# Fitting a nanobody to HlyU

We began with a nanobody that rested its binding loops and part of its framework against the transcriptional activator HlyU from Rhodospirillales.

The starting binder: QVQLAESGGGLVQPGGSLRLSCSASGGSGSIFYVGWYRQAPGKQRELVASITLSGGGKTNYADSVKGRFTISRDNVEKRVYLEMNNLKPEDTAVYYCNAFAGDKFYWGQGTQVTVSS

The target, possibly one domain of the protein: MSFFSKIFGLSSMDKEKAKPKDEPVMYEGYAIVPSPDKAESGQWRLSGYIKKLGENPDDPEMERFFLRADTFPSREEAVEFTVRKGRQIIDEQGKRLFVDGEPTGRA

Co-folded model of the target and the binder:
Amino acid sequence: MSFFSKIFGLSSMDKEKAKPKDEPVMYEGYAIVPSPDKAESGQWRLSGYIKKLGENPDDPEMERFFLRADTFPSREEAVEFTVRKGRQIIDEQGKRLFVDGEPTGRA
Amino acid sequence: QVQLAESGGGLVQPGGSLRLSCSASGGSGSIFYVGWYRQAPGKQRELVASITLSGGGKTNYADSVKGRFTISRDNVEKRVYLEMNNLKPEDTAVYYCNAFAGDKFYWGQGTQVTVSS
Repeated sequence: MSFFSKIFGLSSMDKEKAKPKDEPVMYEGYAIVPSPDKAESGQWRLSGYIKKLGENPDDPEMERFFLRADTFPSREEAVEFTVRKGRQIIDEQGKRLFVDGEPTGRA
Repeated sequence: QVQLAESGGGLVQPGGSLRLSCSASGGSGSIFYVGWYRQAPGKQRELVASITLSGGGKTNYADSVKGRFTISRDNVEKRVYLEMNNLKPEDTAVYYCNAFAGDKFYWGQGTQVTVSS
């Protein structure tokens, strides 16, 4: 209801304080896991993970953390833009995201 | 920790049918994706069918199984099924359930499907 509530005013925004942790988005065989962090300013930073399934059952999953300077007044906005950034990173880098074979890294 | 359990594998004649089931337990998060993968001896593990459980419930199938296999979900019993019809010898493999739950991928232990006269 958050998007719809912006059309009808501020009363609906009070409901988002109880929202669960951010829902992952499956994109092009990757998982984008938004994980915005609250800055000392009170705004929310654009950050998250891109995860890839390992080749074998015993292989650890692979992930790349991304963080950007962008901040947002609401967590919902930060999640939305984090997902957009995650898609952009995947579109630009694709398989190169994990070319070094390390289980963790930055993007 | 999420634990995945597959069931429904076995020995079947060509042209036969099986239904695999994947259930999850022990997790503290929602399940957002389930995929069925298979691995035949000497082959790489391959995606057979997948379903996204968030959003619109999009499905995807390998070309080799389109029209024969159907992936579906039962929200009441919290299970994902793979209906396998018109089975062929080349479908012989260990079938694995894979799920993205919370913020991690999990694998089941696999169930053997053998299609042989």

All structures and mutation effects here were computed rather than measured. Residues were numbered sequentially along each chain, without an antibody scheme.

In the binder's CDR3, F100 lay against target P24, A31, V33 and K51, and F105 against target M26, A31, K51 and L53. CDR1 and CDR2 between them reached target E23, P24 and M26, while the framework met target L53 and P57. Each step mutated the best design so far, which I'll call the template.

## The loops across the target's face

We first tried Y33→F with F105→P, and the prediction was unfavorable. Binder Y33 had rested on target M26, and F105 had supplemented its packing with a backbone hydrogen bond to target E61. Proline lacks both an aromatic ring and a backbone NH, a plausible cost, but the variant could not be placed reliably and neither mutation was tested alone.

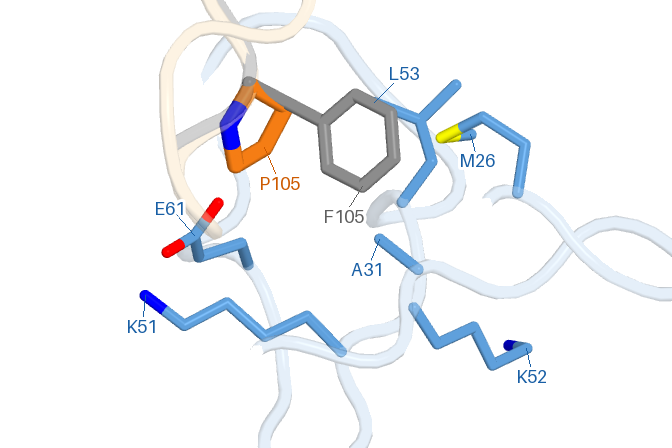
F105→P on the earlier pose, with the old side chain gray, the new one orange, and target residues including M26, K51 and L53 blue. Only one of the repeated predictions is pictured each time, with dashes for its possible hydrogen bonds; a bond that most other predictions lack is treated as absent in the text.

With S54→Y and F105→L, the binder was predicted to grip about the same, so the template stayed. Binder S54 had hydrogen-bonded to target E23. Leucine may have preserved some of F105's hydrophobic packing, or the mutations may have offset each other; the pose was too uncertain to tell.

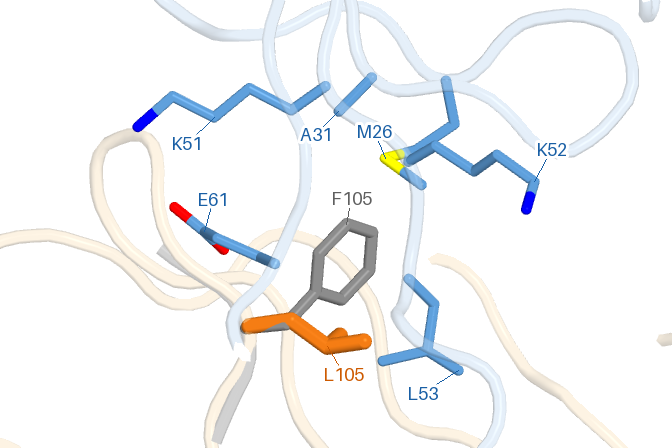
F105→L laid onto the earlier pose, beside target M26, A31, K51 and L53.

We introduced K104→Q, and what we got was a decline in predicted binding. The binder's lysine had only grazed target K51 and E61. Losing its charge perhaps weakened an attraction to that glutamate, though no dependable pose emerged to show it.

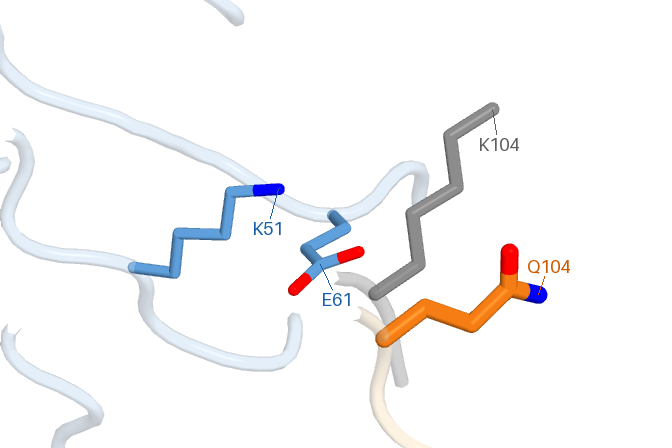
K104→Q near target K51 and E61.

As a result of F32→D, computed affinity decreased. This CDR1 ring had lain against target E23 and P24. The new placement was uncertain, but aspartate would offer the proline little nonpolar surface and bring a negative charge toward the glutamate.

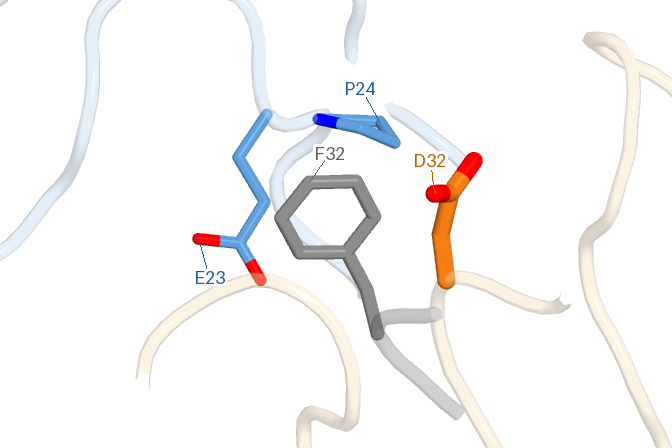
F32→D beside target E23 and P24.

When the binder took on G55→Y in CDR2, the result was essentially no change in modelled binding. Glycine had brushed target E23, whereas tyrosine settled on target A18 in a shifted pose. The new contact brought no evident benefit, and the starting design remained our template.

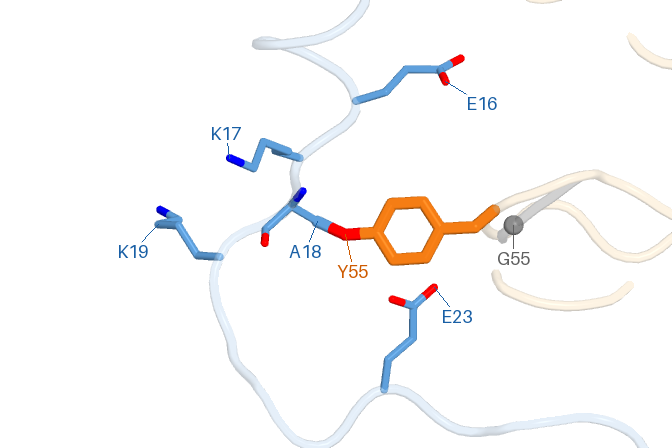
G55→Y near target A18 and E23, with the old binder laid onto the new pose.

## CDR3 along the target's strands

For F105→Y, the prediction was strongly favorable, and the variant became the template. Tyrosine kept the contacts with target K51 and L53 and the backbone bond to E61, while exchanging packing on target M26 and A31 for K52 and E61. Binder F32 and T52 picked up target M26, although binder F100 lost target V33 and binder W107 lost target P57. The ring's polar tip may have suited its charged neighbors, though no new hydrogen bond appeared.

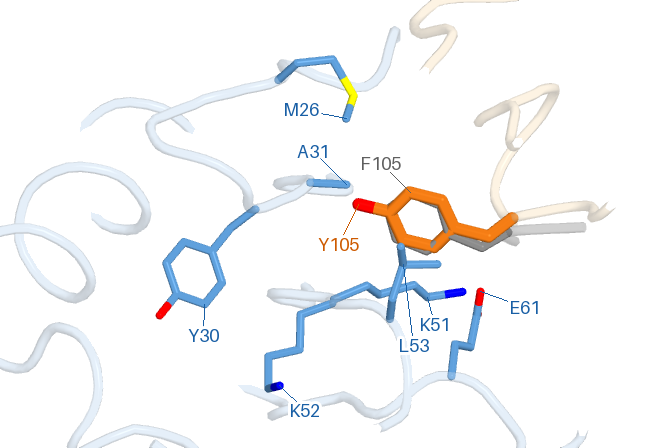
F105→Y among target M26, A31, K51, K52, L53 and E61.

With K104→N, the binder was expected to hold the target far less well. Both side chains only skimmed the surface near target E61. Elsewhere, binder F32 lost target M26 and binder D103 gained target V33. These changes hardly explained the size of the drop, but both neutral replacements for this lysine had now fared worse, suggesting that its charge mattered.

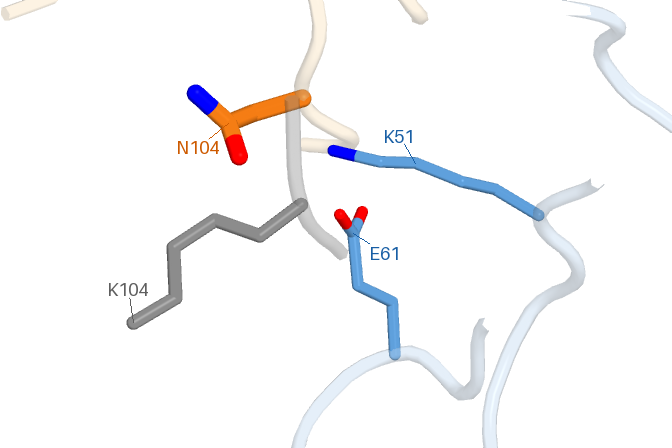
K104→N alongside target K51 and E61.

Introducing F100→T gave us a steep decline in predicted binding. The binder's phenylalanine had covered a nonpolar patch formed by target P24, M26 and A31. Small, polar threonine probably could not span it, and no convincing pose was found.

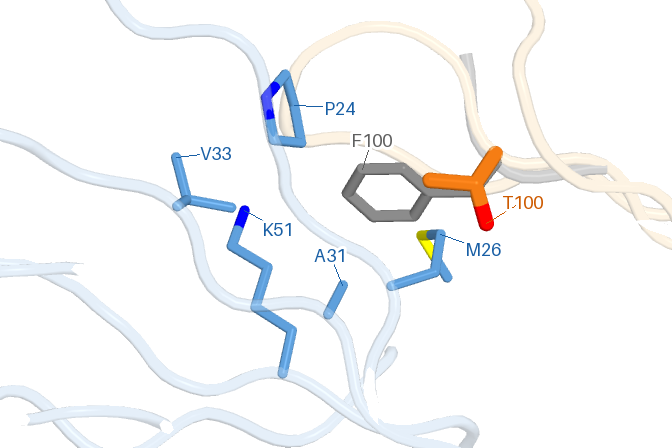
F100→T laid onto the earlier pose, facing target P24, M26 and A31.

Following G102→P, computed affinity fell sharply. The binder's glycine had scarcely reached target P24, so there was little packing to lose. Proline's restricted backbone might have distorted CDR3, although we had no trustworthy structure to check.

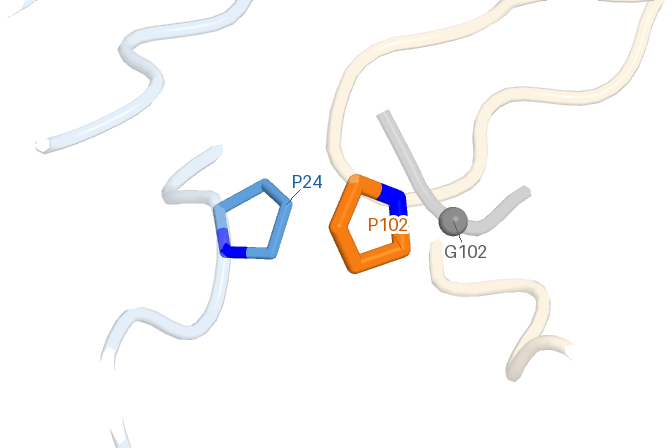
G102→P laid onto the earlier pose, near target P24.

## Around target M26 and L53

Giving the binder F32→W and N98→Q resulted in a loss of modelled binding. Tryptophan kept target E23 and P24 but let go of M26, while glutamine traded packing on target L53 for a hydrogen bond to the backbone of G54. The pose shifted, and despite some new contacts, binder Y37 lost target L53 and binder Y105 lost target K51 and its bond to E61. Either larger side chain could have pushed the binder aside.

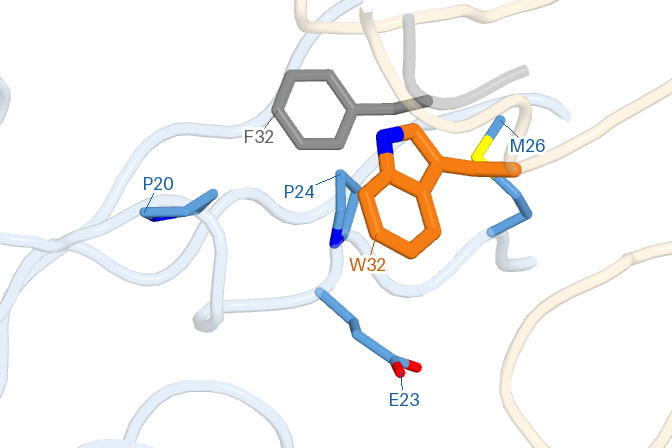
F32→W beside target E23, P24 and M26.

The prediction for F32→Y with T52→I was favorable, and both entered the template. Tyrosine retained target E23, P24 and M26, isoleucine stayed on M26, and binder F100 regained target V33. Isoleucine may have been a better nonpolar partner for methionine, and tyrosine a better neighbor for glutamate, but we could not divide the credit.

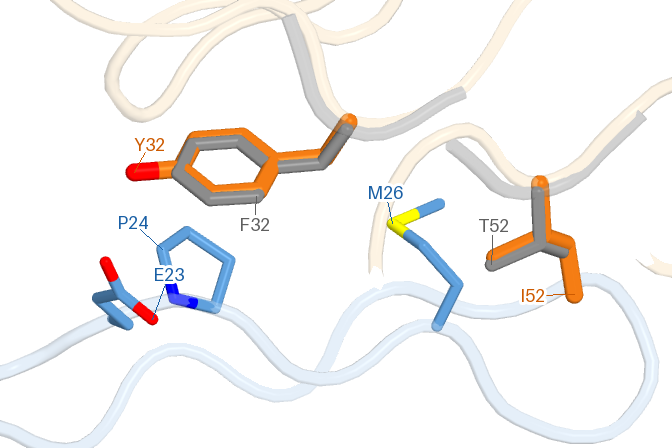
F32→Y and T52→I around target E23, P24 and M26.

With Y32→R and Y105→H, the predicted grip was far worse. One tyrosine had covered target E23, P24 and M26, and the other target K51, K52, L53 and E61. Flexible arginine and smaller histidine might each have packed less well, but the placement was unresolved and the cause could have been either or both.

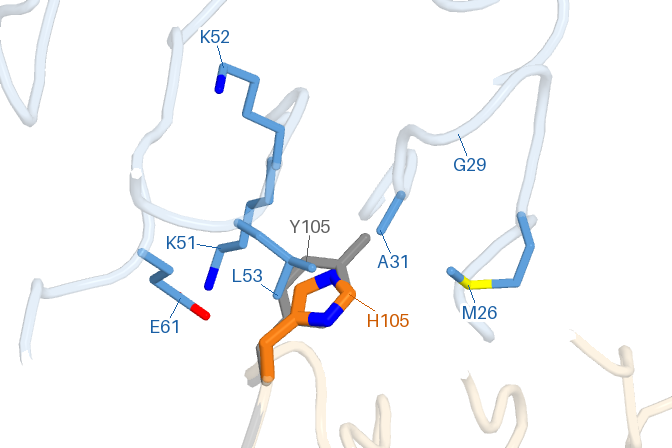
Y105→H laid onto the earlier pose, among target K51, K52, L53 and E61.

We introduced N98→V and got an improvement in computed binding, which we carried forward. This CDR3 position touched target L53 both before and after. The likely gain was in the quality of that contact, with a compact hydrophobic side chain replacing a polar amide against leucine.

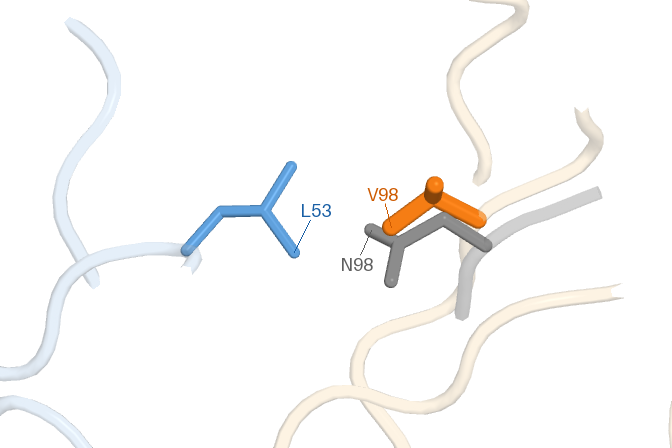
N98→V against target L53.

## CDR2 and the aromatic positions

After G56→D, predicted affinity held, and we kept the template. The pose moved, but neither residue made a lasting contact with the target, which probably explained why this CDR2 position tolerated a charge.

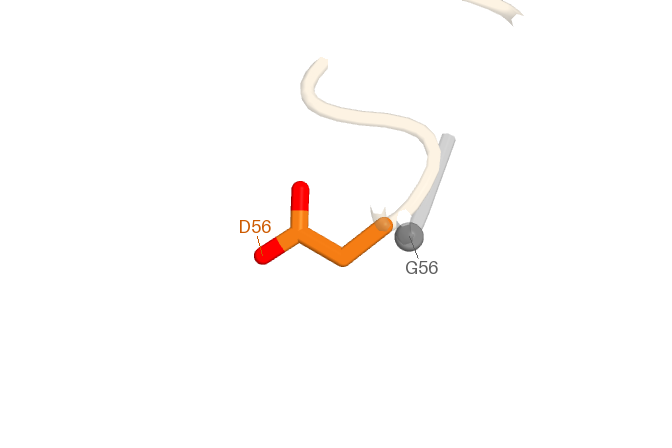
G56→D with the old binder laid onto the new pose and no target residue close enough to draw.

When the binder took on F100→M, the result was a large loss of modelled binding. The ring had been bridging target P24, M26, A31, V33 and K51, and the variant found no reliable position. Since methionine is also hydrophobic, the patch seemed to need phenylalanine's flat, rigid shape as well.

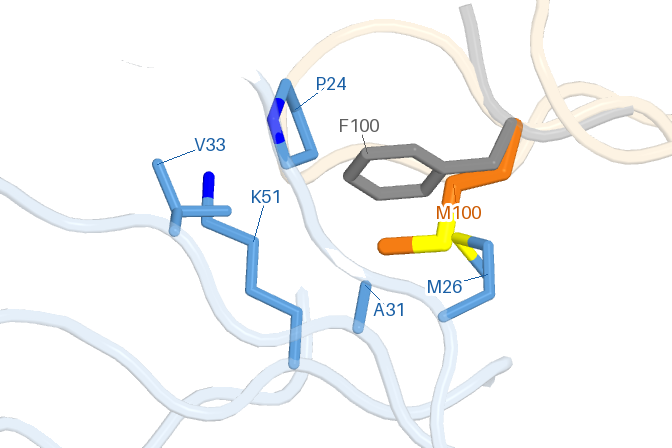
F100→M laid onto the earlier pose, facing target P24, M26, A31, V33 and K51.

For Y105→W, the prediction was favorable, giving us a new template. Tryptophan kept target K51, K52 and L53, extended to M26, A31 and E61, and hydrogen-bonded to the backbone of K51, while its own backbone bonded to E61. In the shifted pose, binder W107 bonded to the backbones of target G54 and N56, and binder R45 left target G54 and its packing on E55 for a bond to N56. The broad indole, with its NH donor, apparently suited both the nonpolar surface and the exposed backbone.

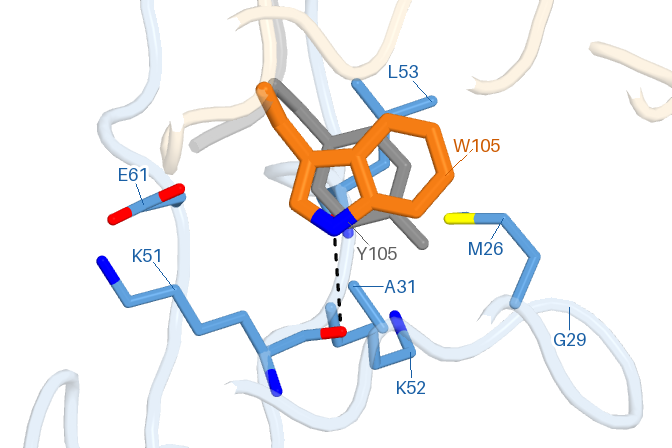
Y105→W among target M26, A31, K51, L53 and E61, with the old binder laid onto the new pose.

With S54→P, the binder was expected to grip about as well as before, so the template stood. By now this serine only grazed target M26, and proline made no consistent contact. There seemed to be little at stake here.

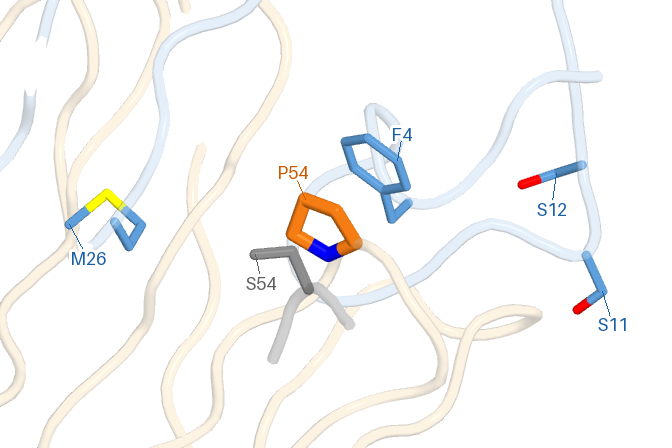
S54→P near target F4, S11, S12 and M26.

Introducing Y33→R and F100→Y brought a large decline in predicted binding. Both original rings had rested on target M26, with F100 also covering the surrounding patch. A charge or a hydroxyl may have been unwelcome against that largely nonpolar surface, but without a credible pose or separate tests we could not say which.

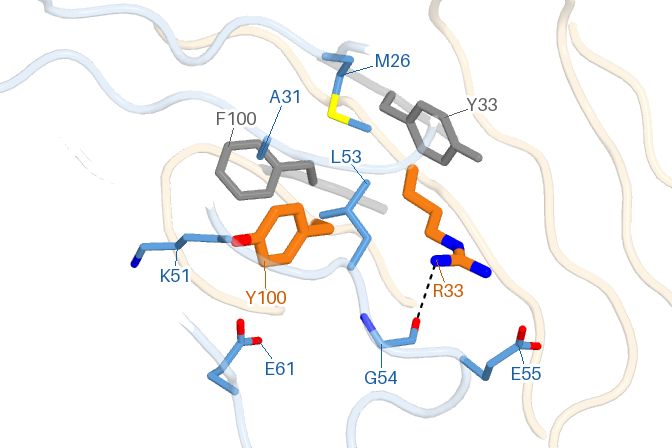
F100→Y and Y33→R near target M26, A31, K51 and L53.

As a result of L53→R in the binder's CDR2, computed affinity decreased. This leucine had made no stable target contact, and arginine only just reached target E23 in an altered pose. The contacts did not explain the loss.

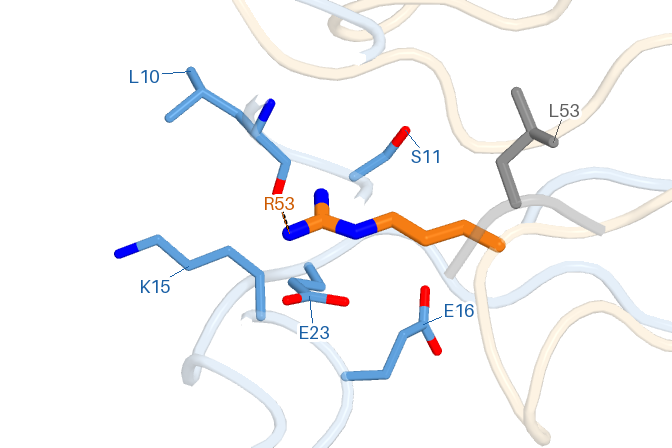
Binder L53→R near target K15, E16 and E23, with the old binder laid onto the new pose.

## The whole interface

The best design carried F32→Y, T52→I, N98→V and F105→W. It had a confidently modelled interface and was predicted to bind far better than the start.

Its sequence: QVQLAESGGGLVQPGGSLRLSCSASGGSGSIYYVGWYRQAPGKQRELVASIILSGGGKTNYADSVKGRFTISRDNVEKRVYLEMNNLKPEDTAVYYCVAFAGDKWYWGQGTQVTVSS

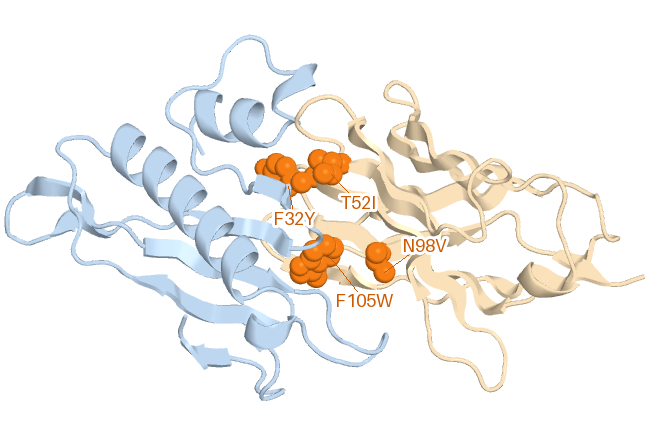
The final complex, with the target pale blue, the binder pale orange and the mutated side chains as orange spheres.

So what did this target want? The predictions favored an aromatic core in CDR3: phenylalanine at binder position 100, over target P24, M26, A31 and V33, and a large ring with a hydrogen-bond donor at 105, preferably tryptophan, along target K51 to L53. Around that core, they favored binder Y32, Y33 and I52 on target M26, though Y32 and I52 were only introduced together, and a compact nonpolar residue at 98 against target L53. Binder D103 supplied a backbone bond to target K51, and the framework's Y37, R45, Y96 and W107 held the target loop from L53 to P57.

The predictions argued against replacing binder F100, neutralizing K104, putting charge at 32 or arginine at 53, and placing proline at 102 or, less certainly, 105. Mutations at binder positions 54 to 56 offered no computed gain.